Designing a minibinder against a bacterial YubB ferredoxin-like domain-containing protein

Target sequence: MNPSYFRIKLHMNEAIDRLCAWNDASYKERIETRYSKAVHVCIDEKGNWKGQCLYVYEKNGWTIFEDLSGGYSFIEPASWLEFAEDNEFLLAGYNDAIIYAELLAIEDRKVTKYFLKCDDCPEEDTNEGDGIPEIENWVDVASLVDEDELVYAETGTVLIF

Starting minibinder: MREDLEEIFEAFKEVLKEADPGDRRELRRIIFQLARLIEVLDSPEDVRQLIDNLHNLLDRFTGEPVRRFIERLIEYLESR

All structures here were computed, and every binding outcome is a prediction from a modeled interface rather than a measurement.

Step 1. The double swap R25V/R36Y was predicted to weaken binding relative to the starting design. Both positions lay on the binder's helix 2. R25 had rested against target F74, while R36 had lain along target W49 and L68, forming a salt bridge with E66 and a hydrogen bond to the D67 backbone. The variant could not be placed reliably on the target, so its contacts offered no explanation. The starting design remained the incumbent, the design on which the next swap was made.

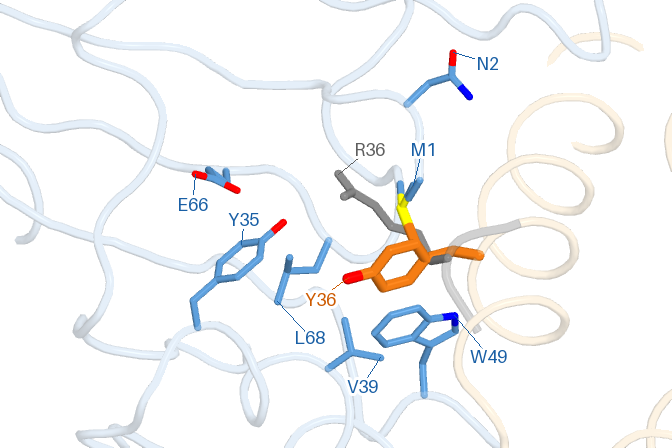
The R36Y swap, with the old side chain in gray, the new one in orange, and target residues including W49, E66 and L68 in blue. Here and below, any dashes link polar atoms that lie close in one sampled model; the text goes by what most predictions agree on, which may be fewer bonds.

Step 2. With R36Y alone, predicted binding was much weaker. The binding mode was again uncertain, but the chemistry suggested a cause. Arginine offers a flexible stalk for packing and a charged tip for target E66, whereas tyrosine is rigid and neutral and cannot form that salt bridge. The swap was dropped.

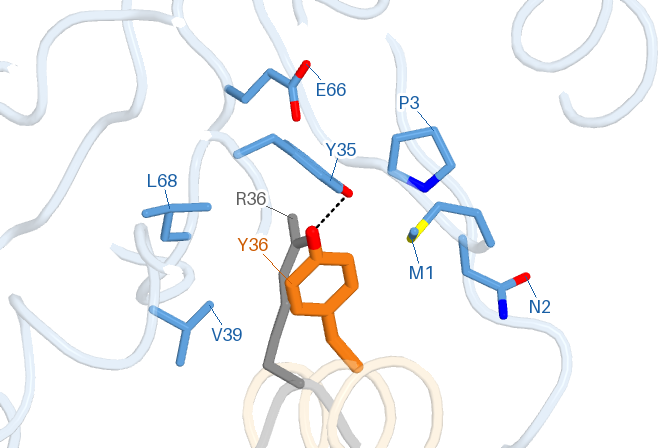
R36Y shown with target Y35, V39, E66 and L68.

Step 3. Combining R24F/R36Y was predicted to destabilize the complex greatly. Along with the R36 side chain, this removed binder R24 on helix 2, which had hydrogen-bonded to the backbone of target D120. No trustworthy arrangement of the two proteins emerged. Since R36Y had been very costly alone, the result said little about R24F except that it provided no rescue, and the incumbent stayed.

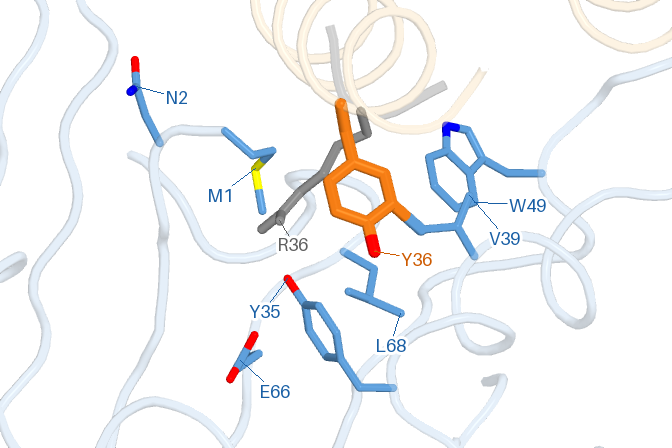
The R36Y swap of R24F/R36Y, near target V39, W49, E66 and L68.

Step 4. V40A, on helix 2, was predicted to strengthen binding. The valine had touched target V39 and H40. Alanine kept the V39 contact and made a hydrogen bond to H40 through its backbone. Farther away, binder K13 picked up target A97, and binder N56 formed hydrogen bonds to target N48 and the K46 backbone. The smaller side chain may have let the binder settle more closely across the site. V40A was carried forward.

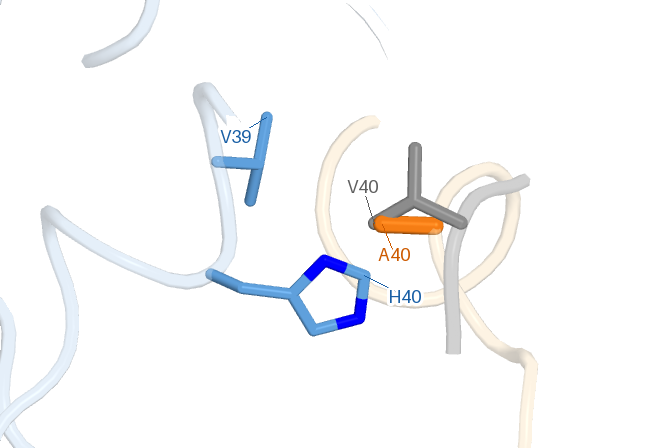
V40A beside target V39 and H40.

Step 5. Predicted binding was essentially unchanged by D42E, in a binder loop. The aspartate had only grazed target H40, and the longer glutamate brushed S36, K37 and H40 without engaging any of them firmly. Keeping the same charge at a loosely attached position apparently made little difference, and the V40A design remained the incumbent.

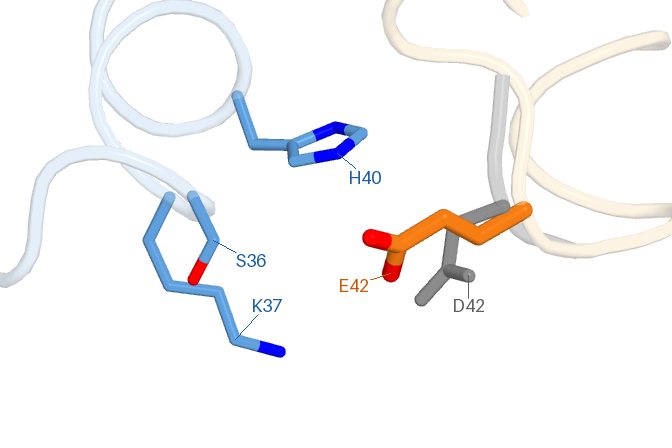
D42E with target S36, K37 and H40.

Step 6. The R29K/L37I variant, with both swaps on helix 2, was predicted to bind far more weakly. Binder R29 had leaned on target G70, and L37 had sat against the hydrophobic side chains of target I43 and W49. The variant had no dependable placement to compare with this. Isoleucine branches closer to the backbone than leucine and may have fitted that patch poorly, but the lysine could also have been responsible. Both swaps were discarded.

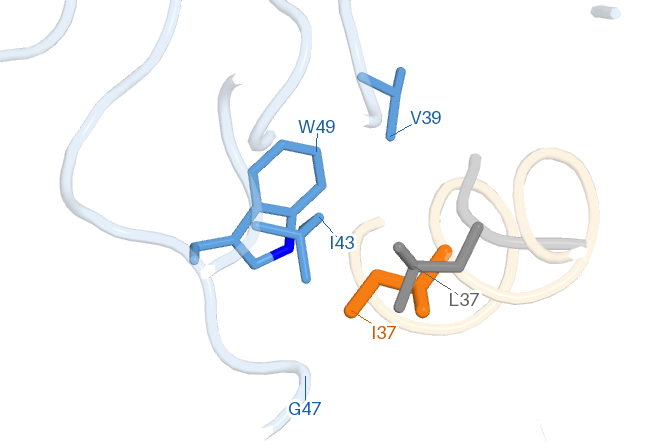
L37I among target V39, I43, G47 and W49.

Step 7. F32K, in the middle of helix 2, reduced predicted binding. The phenylalanine ring had covered target S4, D67, S69 and G70. Lysine instead hydrogen-bonded to target S4 and S73 and met N2 through packing and a backbone hydrogen bond. Meanwhile, binder R36 lost its bond to the target L68 backbone, and binder A40 lost its bond to H40. The new polar contacts apparently did not repay the loss of the ring and the disturbance along the helix, so F32 stayed.

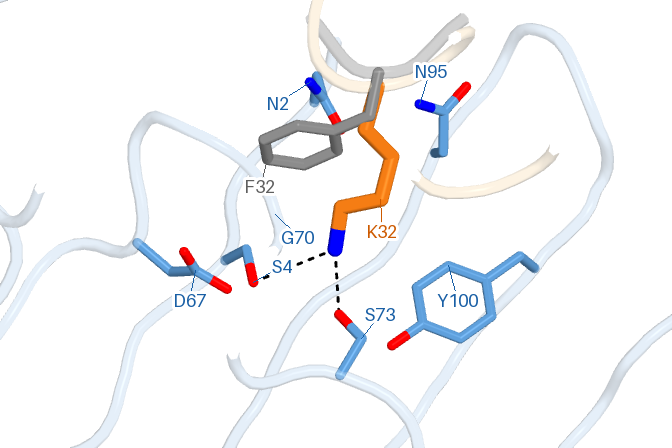
F32K with target N2, S4, D67, G70 and S73.

Step 8. R36L was predicted to weaken binding sharply. In the incumbent, the arginine had packed against target W49, E66 and L68, paired with the charge of E66, and hydrogen-bonded to the backbone of D67 and L68. Leucine touched only target S69, and the binder shifted. Binder F9, R24 and R25 found target I98, E123 and E76, respectively, while binder K13 and L16 slipped off I98 and K13 also left A97. This suggested that the arginine's reach and polar tip helped fix the binder's position. The swap was not kept.

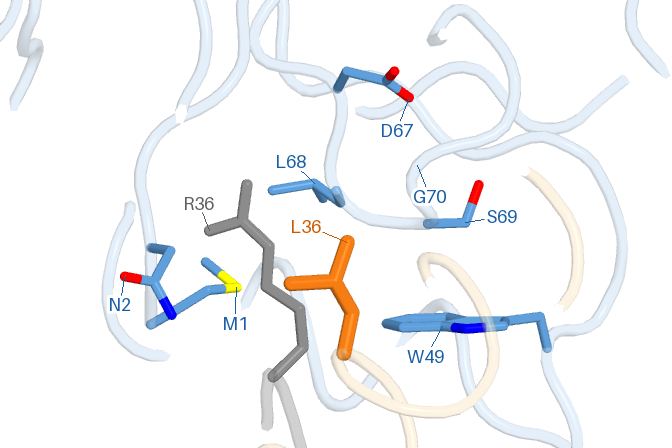
R36L alongside target W49, D67, L68 and S69.

Step 9. For F32H/L34S, both on helix 2, predicted binding was weaker. Histidine preserved the packing against target S69 and G70 and hydrogen-bonded to the backbone of D67 and L68, but binder R36 lost its own bonds to those same residues. Binder F9 gained a contact with target A97. Position 34 had no persistent target contact as leucine or serine, so any cost there may have come from poorer helix stability or internal packing. The two effects could not be separated, and the incumbent was retained.

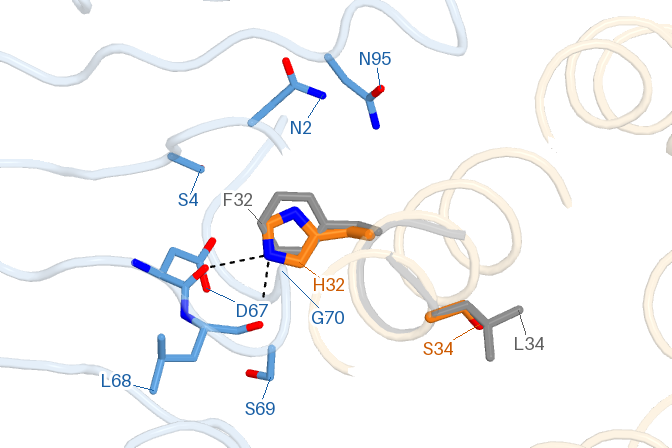
F32H/L34S with target S4, D67, L68, S69 and G70.

Step 10. F32Y left predicted binding about where it was. Tyrosine still covered target S4, S69 and G70, reached M1, and added hydrogen bonds to the backbone of S4 and D67. Against that, binder R36 gave up its bond to the target L68 backbone. The site seemed to accept a ring with a polar group, with gains and losses roughly canceling. The swap was not carried forward.

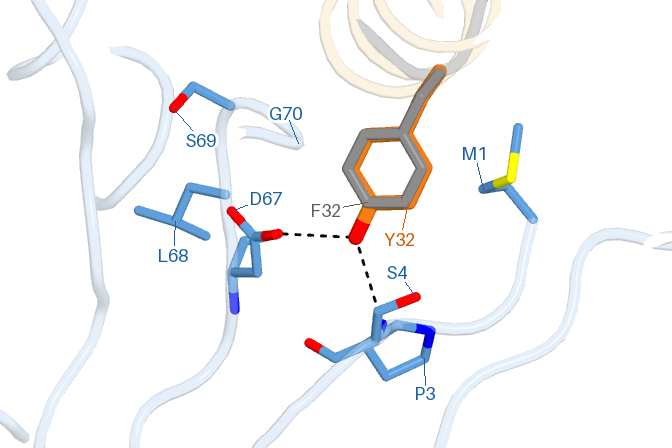
F32Y near target M1, S4, D67, S69 and G70.

Step 11. Q49K, on helix 3, was predicted to stabilize the complex. In the incumbent, the glutamine had merely skimmed target D44 and G47, whereas lysine packed against G47. Elsewhere, binder D42 formed a salt bridge with target K37, binder A35 met target M1, and binder F12 gained a contact with target I98 as I31 lost one. A positive charge plausibly suited the target loop bearing D44 and E45, although the lysine itself showed no salt bridge. V40A/Q49K became the incumbent.

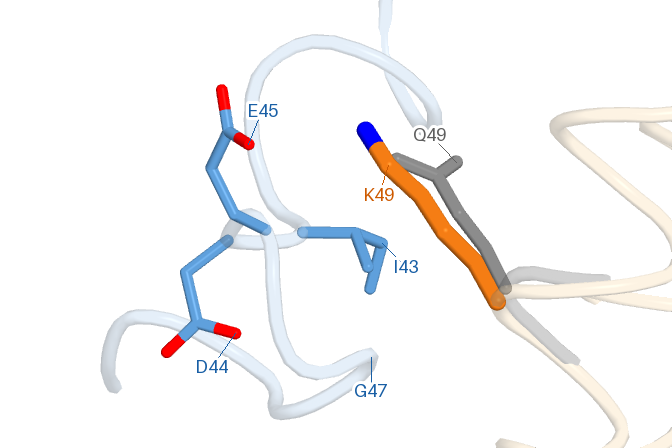
Q49K beside target I43, D44, E45 and G47.

Step 12. When R36Y was made in this new incumbent, predicted binding was greatly reduced. Tyrosine kept the contacts with target V39 and L68, but exchanged the E66 salt bridge for a hydrogen bond and lost both the W49 packing and the bonds to the D67 and L68 backbone. Binder F32 also moved off target S4, D67 and S69 onto N95 and Y100, while binder I31 regained target I98. The cost probably reflected both the poorer anchoring at 36 and the displaced ring one helical turn away. R36 was retained.

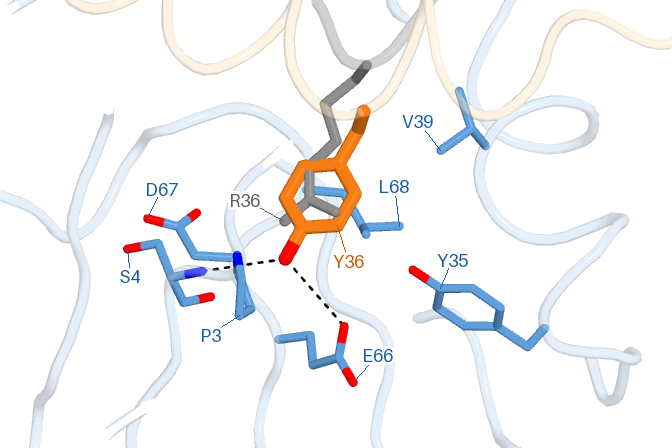
R36Y with target S4, V39, E66, D67 and L68.

Step 13. The helix 2 pair F32I/Q33M was predicted to destabilize the complex severely. Isoleucine made only glancing contact with target G70, S73, N95 and Y100, in place of the ring's packing on S4, D67, S69 and G70. Methionine still touched target W49 but lacked the glutamine's packing and backbone hydrogen bond at S69. Binder R36 also left target W49 and bonded to the N2 backbone. Either swap could have loosened the hold on the target loop around S69, and neither was kept.

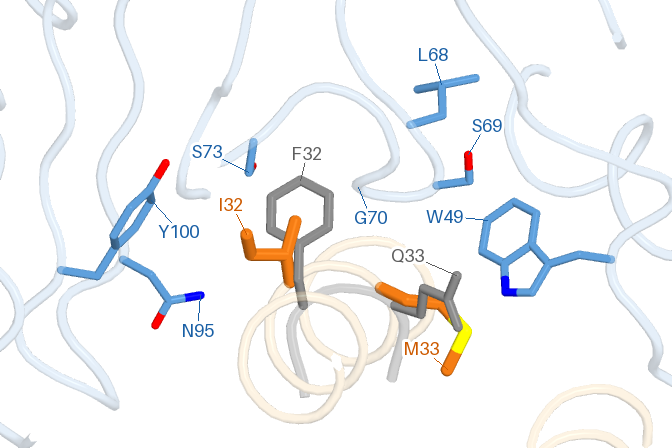
F32I/Q33M among target W49, S69, G70, N95 and Y100.

Step 14. With R29Q/L57E, the binder was predicted to bind more weakly. On helix 2, glutamine kept the arginine's contact with target G70 and added hydrogen bonds to Q52 and the S69 backbone, so the contacts did not explain the loss. Position 57, on helix 3, had no lasting target contact before or after. A charge replacing leucine there may have disturbed the binder's fold, or the more negative net charge may have suited this acidic target less well. The incumbent stood.

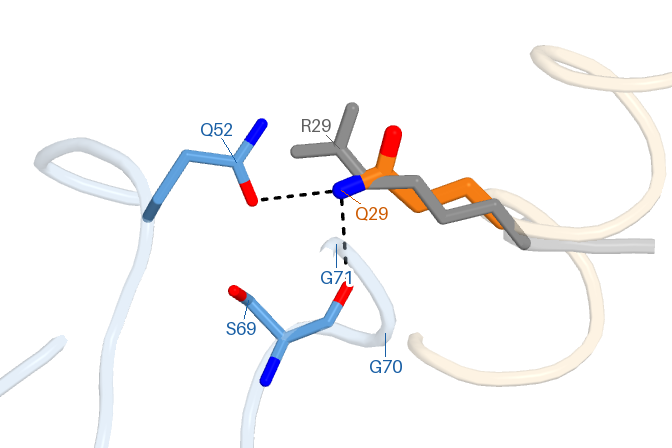
R29Q near target Q52, S69, G70 and G71.

Step 15. The F32H/A35Q variant, again altered on helix 2, was predicted to bind more tightly. Histidine stayed against target S69 and G70, hydrogen-bonded to the backbone of D67, L68 and G70, and bonded to N2 through its own backbone. Where alanine had touched target M1, glutamine packed against N2 and hydrogen-bonded to N2 and N95. Binder R36 traded its bonds with the target D67 and L68 backbone for the N2 backbone, while binder R28 and I31 gained target Y100 and I98, respectively. A polar network seemed to have formed around the target's N-terminus. F32H had been part of a predicted loss in step 9, and neither swap was tried alone, so the credit belonged to the pair. Both joined V40A/Q49K in the incumbent.

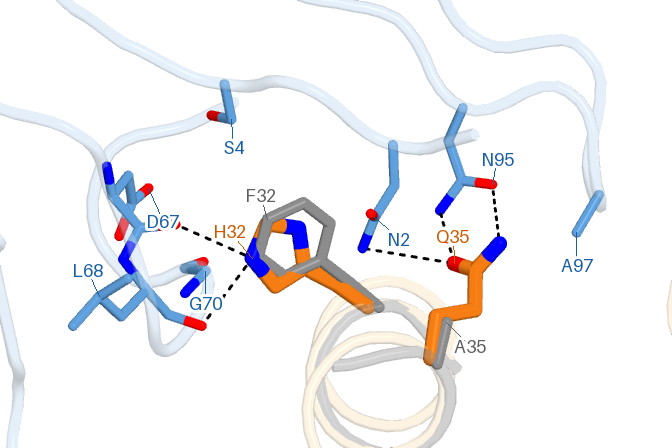
F32H/A35Q with target N2, D67, L68, G70 and N95.

Step 16. K13H/R36Y made no appreciable difference to predicted binding. On helix 1, K13 had lain against target A97, I98 and I99. Histidine packed on I98, I99 and D119 and hydrogen-bonded to D119 and the I98 backbone. At 36, tyrosine gave up the arginine's bonds to target N2 and its E66 salt bridge, but hydrogen-bonded to E66 and nestled against M1, V39, W49 and L68. Binder H32 and Q35 each lost some contact with N2. The histidine at 13 may have offset a cost at 36, or this background may have accommodated tyrosine better. With no net gain, the incumbent stayed.

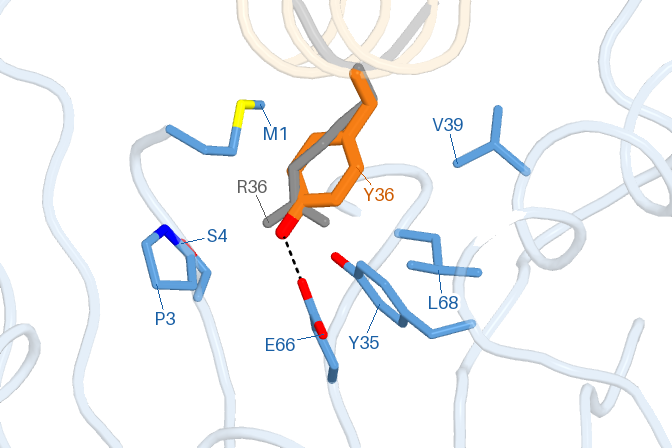
The R36Y swap of K13H/R36Y, with target M1, V39, E66 and L68.

Step 17. Predicted binding was reduced with R36Y/V66P. Tyrosine made the same contacts as in step 16, again replacing the salt bridge to target E66 with a hydrogen bond, and binder H32 again lost its backbone bond to target N2. Binder position 66, on helix 4, did not consistently touch the target as either residue. Proline tends to disrupt helices and may have strained the fold, though the absence of K13H could also have accounted for the difference from step 16. The pair was dropped.

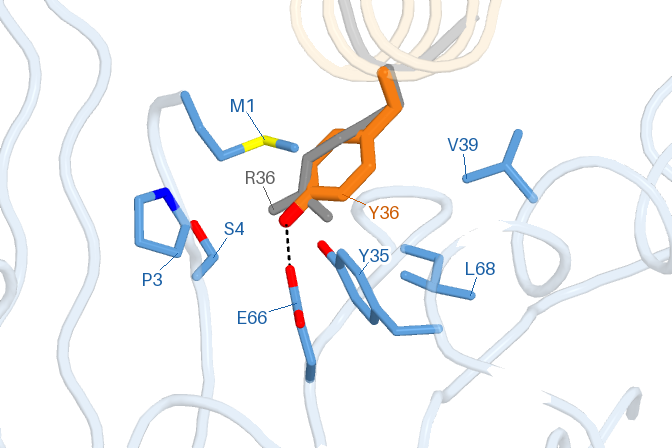
The R36Y swap of R36Y/V66P, beside target M1, Y35, V39, E66 and L68.

Step 18. L16N, on helix 1, was predicted to weaken binding. Leucine had spanned target I98 and D120, while asparagine kept only D120, adding a hydrogen bond to it. Binder K13 also lost target I98, R25 lost its bond to the target F74 backbone, and R28 came off target Y100. Hydrophobic cover for I98 was apparently worth more than the new polar contact, so L16 stayed.

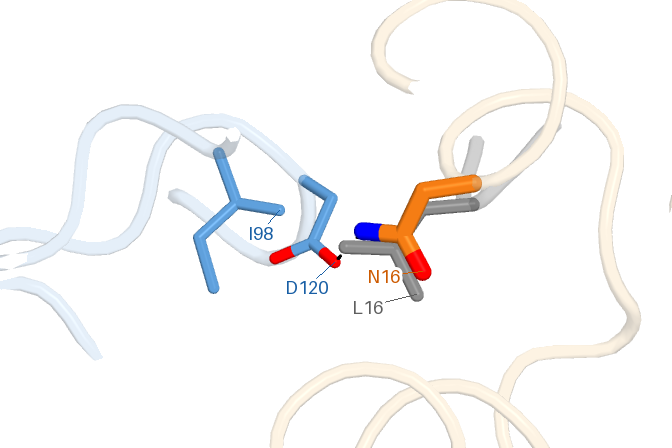
L16N next to target I98 and D120.

The best design was the incumbent from step 15, carrying F32H/A35Q/V40A/Q49K. It was predicted to bind far more tightly than the starting design, and its interface was modeled with confidence.

Final sequence: MREDLEEIFEAFKEVLKEADPGDRRELRRIIHQLQRLIEALDSPEDVRKLIDNLHNLLDRFTGEPVRRFIERLIEYLESR

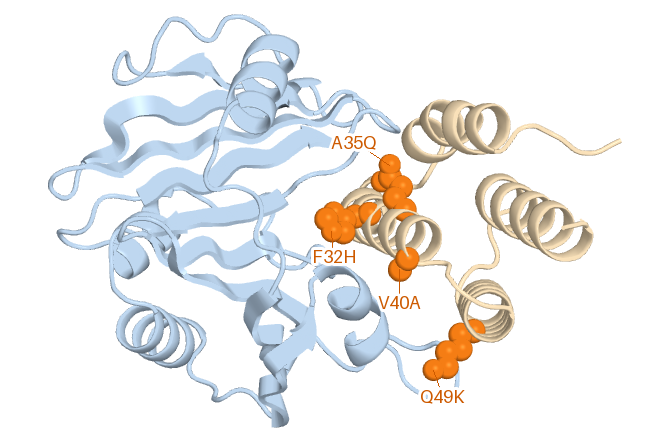
The whole final complex, with the target in pale blue, the binder in pale orange and the F32H/A35Q/V40A/Q49K side chains as orange spheres.

Overall, the predictions favored an interface carried by binder helix 2. Position 36 was best served by arginine, which could pack on target W49, pair with E66 and donate hydrogen bonds to nearby backbone. Position 32 favored a flat ring over target S69 and G70: phenylalanine and tyrosine were about equal, and histidine did better when accompanied by a glutamine at 35 that reached target N2 and N95. At 40, the smaller alanine was preferred to valine against target V39 and H40. Binder Q33 and L37 also covered target W49, although each was changed only as part of a pair, which left their individual importance uncertain.

On the flanks, the predictions favored lysine at binder position 49, which ended up against target E45, and a hydrophobic leucine at 16, which joined binder F12, K13 and I31 around target I98. The final model also had salt bridges from binder K17 and R28 to target D119 and D120, respectively, though neither binder position was varied.

The swaps to avoid, on these predictions, were leucine or tyrosine at 36, lysine at 32 and asparagine at 16. Tyrosine at 36 broke even only alongside K13H in a binder already carrying H32 and Q35. The seemingly conservative R29K/L37I was strongly disfavored, as was F32I/Q33M. Hydrophobic binder residues away from the target also deserved caution, since every variant that replaced one with serine, glutamate or proline was predicted to bind more weakly, although each carried a second swap.